# Minibinder substitutions against an integrase DNA-binding domain-containing protein

The target is an integrase DNA-binding domain-containing protein from Pseudomonadota.

Target sequence: MLTDTAVRNAKPKDKPYKIADSGGLYLLVKSAGKYWRMDYRYADKRKTLAIGVYPTVTLTAARKKRDEARELLTKEVDPALAKAVNKQVKKHANENTFQAIALE

Starting binder: SDEERRIIEEMLEALRRAPEMSEAEMRRRAREFIRKVFASPELARELELGGPDDPEDEAEAFFNLLLRASQ

All structures and binding outcomes here are computed predictions, not measurements.

## E42R + L49D + N64Q

Each mutant is compared with the incumbent, the best design so far, initially the starting binder. Binder E42 has no lasting target contact, and L49 grazes target L81. Binder N64 hydrogen-bonds to target Y42 and the backbone of E76, and also rests against E76. What is the expected binding outcome of E42R + L49D + N64Q?

Result: Probably greatly diminished binding. The mutant cannot be placed reliably on the target. Glutamine may overshoot asparagine's hydrogen-bond partners, but no substitution can be singled out.

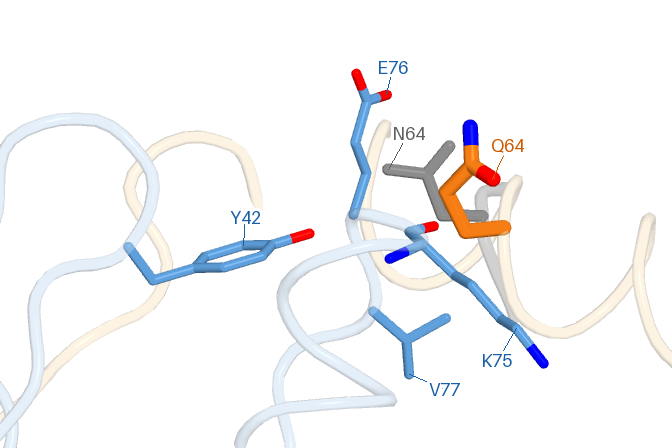
N64Q overlaid on the incumbent's pose near target Y42, K75, E76 and V77, with the old side chain gray, the new one orange and target residues blue. Here and below, any dashes link polar atoms that lie close in one sampled model; the discussion ignores those that don't recur across predictions.

## R17K

Binder R17, in helix 1, makes no consistent target contact. Any binding penalty from R17K?

Result: None predicted, and no bonus either. Lysine keeps the charge and also stays clear of the target. Elsewhere, binder R68 trades target L72 for K75 and L103. The incumbent stays.

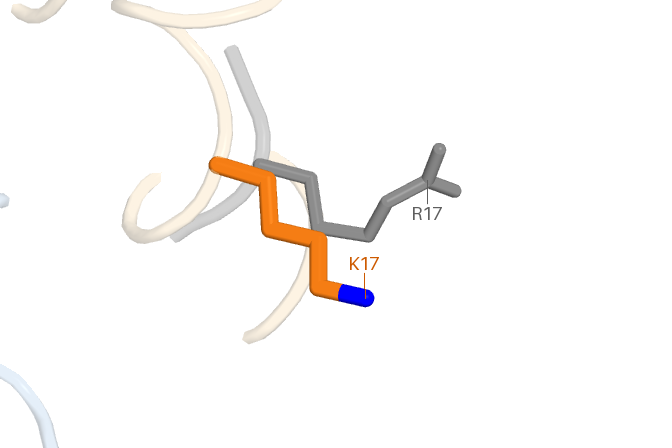
R17K, with no target residue close enough to draw.

## L65V

Binder L65, in helix 4, lies against target L81, A82 and V85. Does L65V raise, lower or preserve binding?

Result: It raises predicted binding, and the mutant becomes the incumbent. V65 retains only L81, so added contact does not explain the gain. Perhaps the shorter hydrophobic side chain lets the helix settle more comfortably.

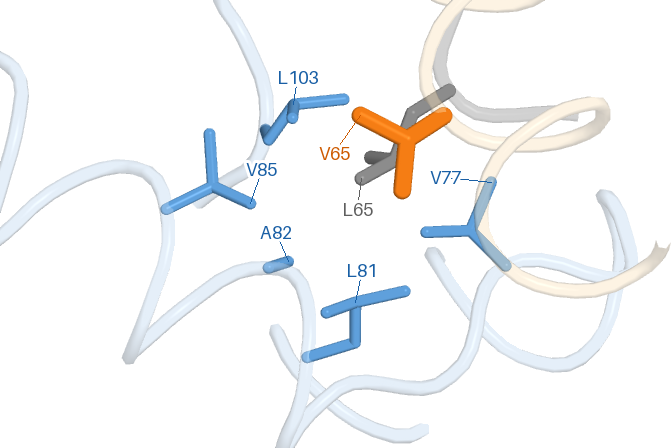
L65V beside target V77, L81, A82, V85 and L103.

## M11L + L12G + L47A

In binder helix 1, M11 meets target V85 and Q88, and L12 meets V89 and H92. In helix 3, L47 covers target A84. How would you characterise the binding outcome of M11L + L12G + L47A?

Result: Severely impaired binding is predicted, with no trustworthy docked arrangement. Glycine and alanine remove hydrophobic surface, and glycine can weaken a helix. Either effect could contribute.

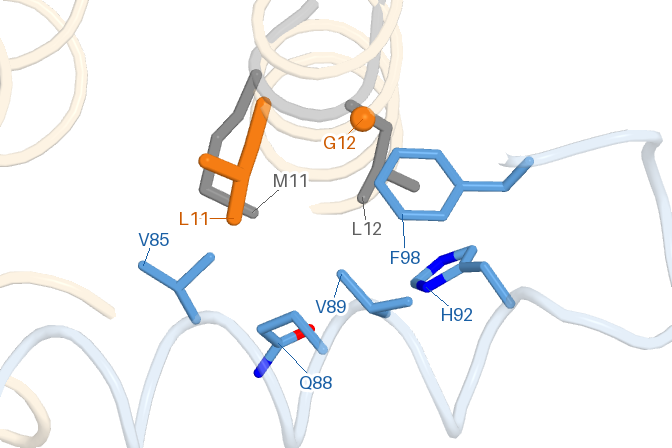
M11L and L12G overlaid on the incumbent's pose near target V85, Q88, V89, H92 and F98.

## E48G

Binder E48, in the loop after helix 3, only brushes target K47 and A80. If we introduce E48G, should we expect the binder to improve?

Result: No, expect a steep decline. G48 has no lasting target contact. Such light contacts hardly explain the loss, although glycine might loosen the loop.

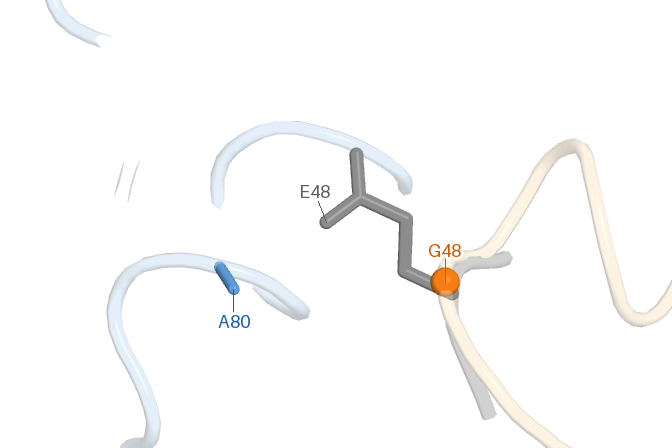
E48G beside target A80.

## L49Y

Binder L49, in the same loop, makes glancing contact with target L81. Does L49Y disrupt association with the target?

Result: Yes, predicted association is badly disrupted, and the binder's placement becomes uncertain. Leucine may support the loop in a way that a larger, more polar tyrosine cannot, but the contacts offer little explanation.

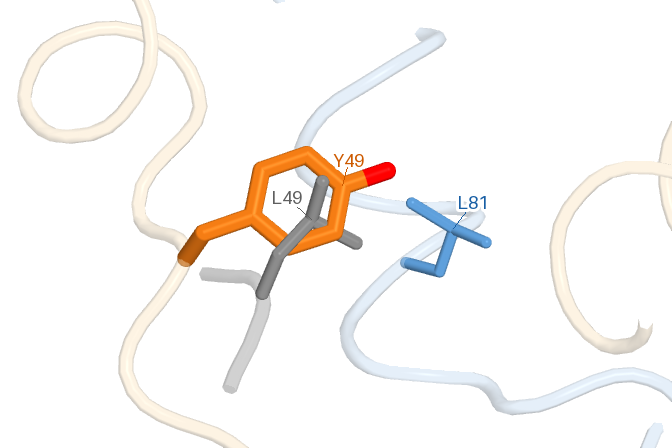
L49Y beside target L81.

## A61Y

Binder A61, in helix 4, sits against target Y42. What is the expected binding outcome of A61Y?

Result: Probably much weaker binding, and no dependable complex emerges. A site that fits alanine's methyl group likely lacks room for an aromatic ring.

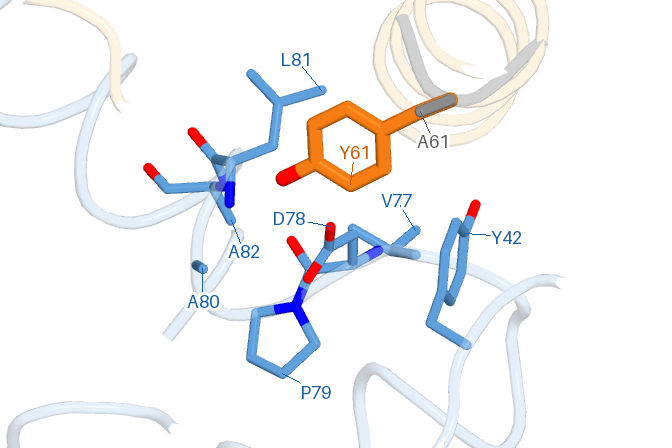
A61Y overlaid on the incumbent's pose near target Y42, V77, D78, P79, A80, L81 and A82.

## R68H

Binder R68, in helix 4, touches target V77 and L103 and hydrogen-bonds to the backbone of A102. Its positive charge lies close to that of target K75. Any binding penalty from R68H?

Result: None; a bonus is predicted, making this the new incumbent. H68 nestles against target L72 and V77. Histidine is mostly uncharged, so relief of repulsion from K75 plausibly outweighs the lost hydrogen bond.

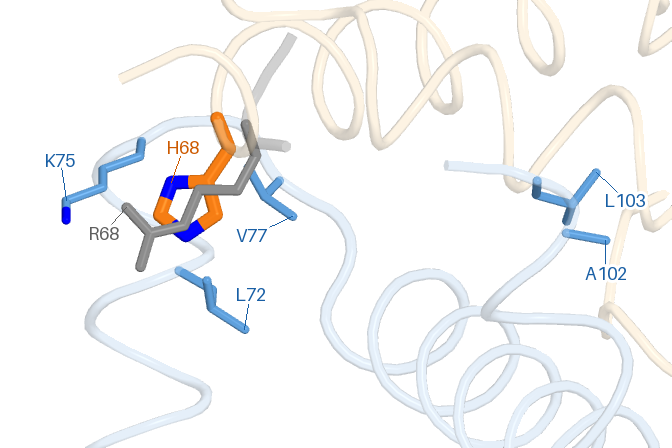
R68H among target L72, K75, V77, A102 and L103.

## L47Y + N64K + H68R

Binder L47 contacts target A84, N64 hydrogen-bonds to target Y42 and the E76 backbone, and H68 touches target L72 and V77. Does L47Y + N64K + H68R raise, lower or preserve binding?

Result: It sharply lowers predicted binding, leaving no credible binding position. Lysine cannot reproduce asparagine's amide bonding, arginine restores a charge near target K75, and tyrosine adds bulk. Their separate effects are unresolved here.

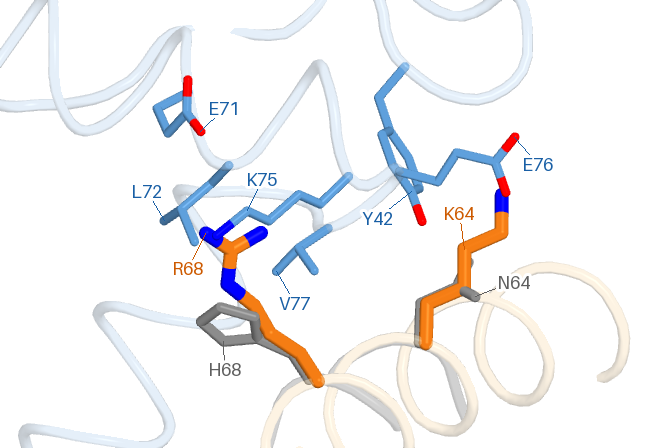
H68R and N64K overlaid on the incumbent's pose near target Y42, E71, L72, K75, E76 and V77.

## D54E

Binder D54, in the loop before helix 4, forms a salt bridge with target K45. How would you characterise the binding outcome of D54E?

Result: Predicted binding is essentially unchanged, and the incumbent stays. E54 keeps the salt bridge, suggesting that the flexible lysine accommodates either acid's length.

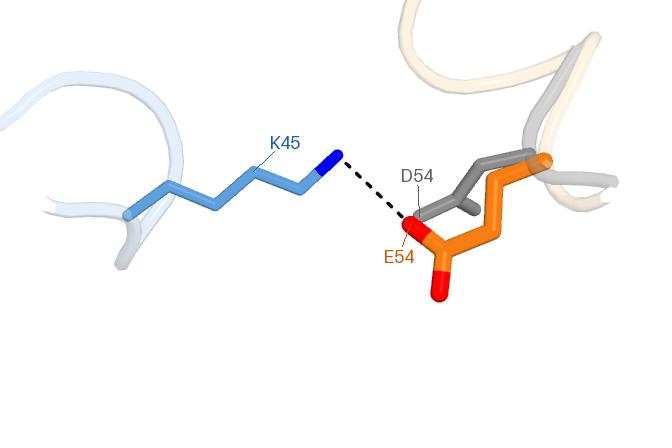
D54E beside target K45.

## E4Q

Binder E4, early in helix 1, has no persistent target partner. If we introduce E4Q, should we expect the binder to improve?

Result: No, expect no meaningful change. Q4 also stays off the target, so this charge seems to matter little. The substitution is not kept.

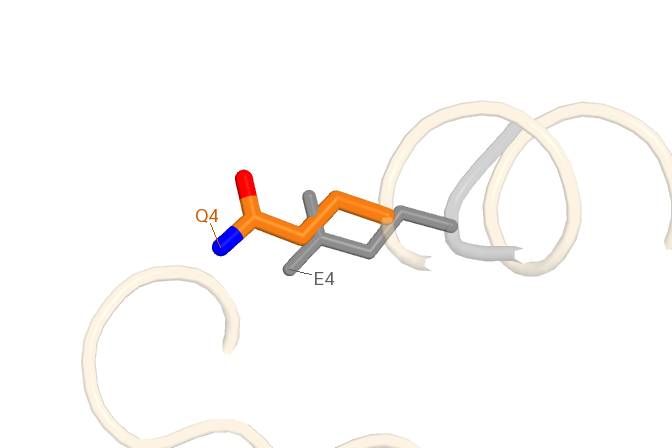
E4Q, with no target residue within drawing range.

## L12I + E46F + N64D

Binder L12 lies against target V89 and H92, while E46, in helix 3, hydrogen-bonds to target Q88. Binder N64 bonds to target Y42 and the E76 backbone. Does L12I + E46F + N64D disrupt association?

Result: Yes, severe disruption is predicted, with no reliable docking. Phenylalanine cannot keep the Q88 bond, and aspartate loses a hydrogen-bond donor while bringing negative charge near target E76. Isoleucine's branching could matter too; none is tested alone.

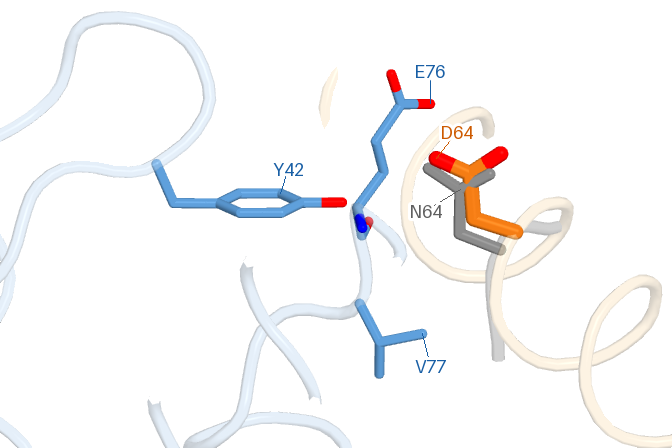
N64D overlaid on the incumbent's pose near target Y42, E76 and V77.

## D54E + P55F + H68L

Binder D54 pairs with target K45, P55 starts helix 4 without a lasting target contact, and H68 touches target L72 and V77. What is the expected binding outcome of D54E + P55F + H68L?

Result: Probably improved binding, and all three substitutions pass into the new incumbent. E54 keeps the salt bridge, F55 stays off the target, and L68 rests on target V77. Binder F62 also gains contact with target L81.

Leucine plausibly suits the hydrophobic V77 while keeping charge away from K75, and replacing proline might adjust the helix. D54E alone makes little difference, which points toward the other substitutions, but neither is isolated.

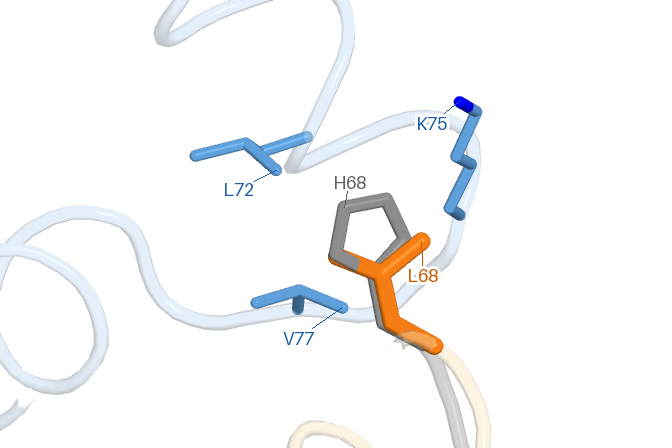
H68L beside target L72, K75 and V77.

## E9K + L15F + L49P

These binder residues touch the target only lightly: E9 at H92, L15 at V85 and V89, and L49 at L81. Any binding penalty from E9K + L15F + L49P?

Result: Yes, a heavy predicted penalty, and the complex is too uncertain to read contacts from. Proline may distort a loop already sensitive to L49Y, though the charge reversal or phenylalanine's bulk could also be responsible.

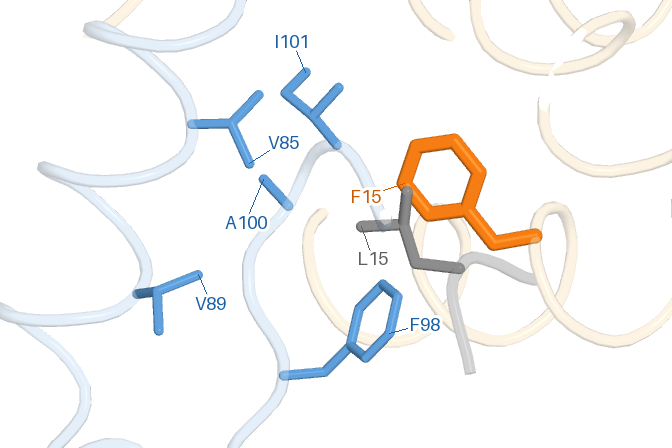
L15F near target V85, V89, F98, A100 and I101.

## L47Y

Binder L47 rests on A84, in a target helix. Does L47Y by itself raise, lower or preserve binding?

Result: It greatly lowers predicted binding. Y47 still reaches A84. Binder M11 loses target V85, while binder L15 gains it and E54 adds packing against target K45. The larger ring may push neighbouring helices into a poorer fit, and could also have contributed to the loss with L47Y + N64K + H68R.

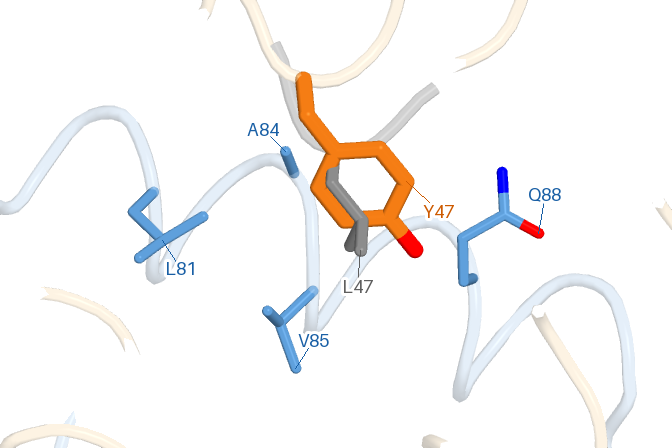
L47Y among target L81, A84, V85 and Q88.

## E9K + M11H + E46T

Binder E9 skims target H92, M11 contacts target V85, and E46 hydrogen-bonds to target Q88. How would you characterise the binding outcome of E9K + M11H + E46T?

Result: Strongly impaired binding is predicted, with no convincing placement. Histidine is a more polar partner for V85, threonine may fall short of Q88, and lysine reverses a charge. The loss cannot be assigned to any one of them.

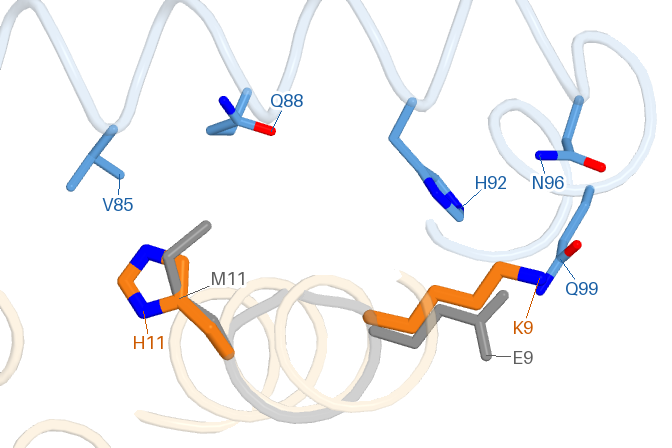
M11H and E9K overlaid on the incumbent's pose near target V85, Q88, H92, N96 and Q99.

## The final design

The best design comes from D54E + P55F + H68L. Relative to the start it carries D54E + P55F + L65V + R68L, and it is predicted to bind far better, with a confidently modelled interface.

Final binder: SDEERRIIEEMLEALRRAPEMSEAEMRRRAREFIRKVFASPELARELELGGPDEFEDEAEAFFNVLLLASQ

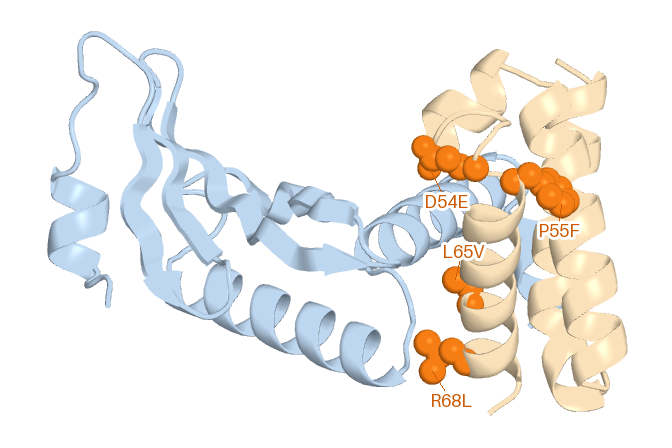
The whole final complex, with the target pale blue, the binder pale orange and side chains that differ from the start as orange spheres.

## What this target wants from a binder

The predictions favor closely fitting hydrophobic side chains along the target's helical face. Binder I8, M11 and L12 cover target Q88, V85, V89 and H92, while L47 meets A84, and F62 and V65 meet L81. Size matters: valine is preferred to leucine at binder position 65, and alanine at 61, against target Y42, is preferred to tyrosine. At position 68, beside target V77 and K75, a largely uncharged residue is favored over arginine.

Polar contacts complete the modelled interface. Binder E54 and D57 form salt bridges with target K45, and either acid serves at 54. Binder N64 hydrogen-bonds to target Y42 and the E76 backbone, and E46 to target Q88. Keeping both looks prudent, although they are only ever changed alongside other residues.

The predictions argue against tyrosine at binder positions 47, 49 and 61, and against glycine at 48. Conservative changes at 4 and 17, away from the target, make little predicted difference, but the loop at 48 and 49 is sensitive even though it scarcely reaches the target.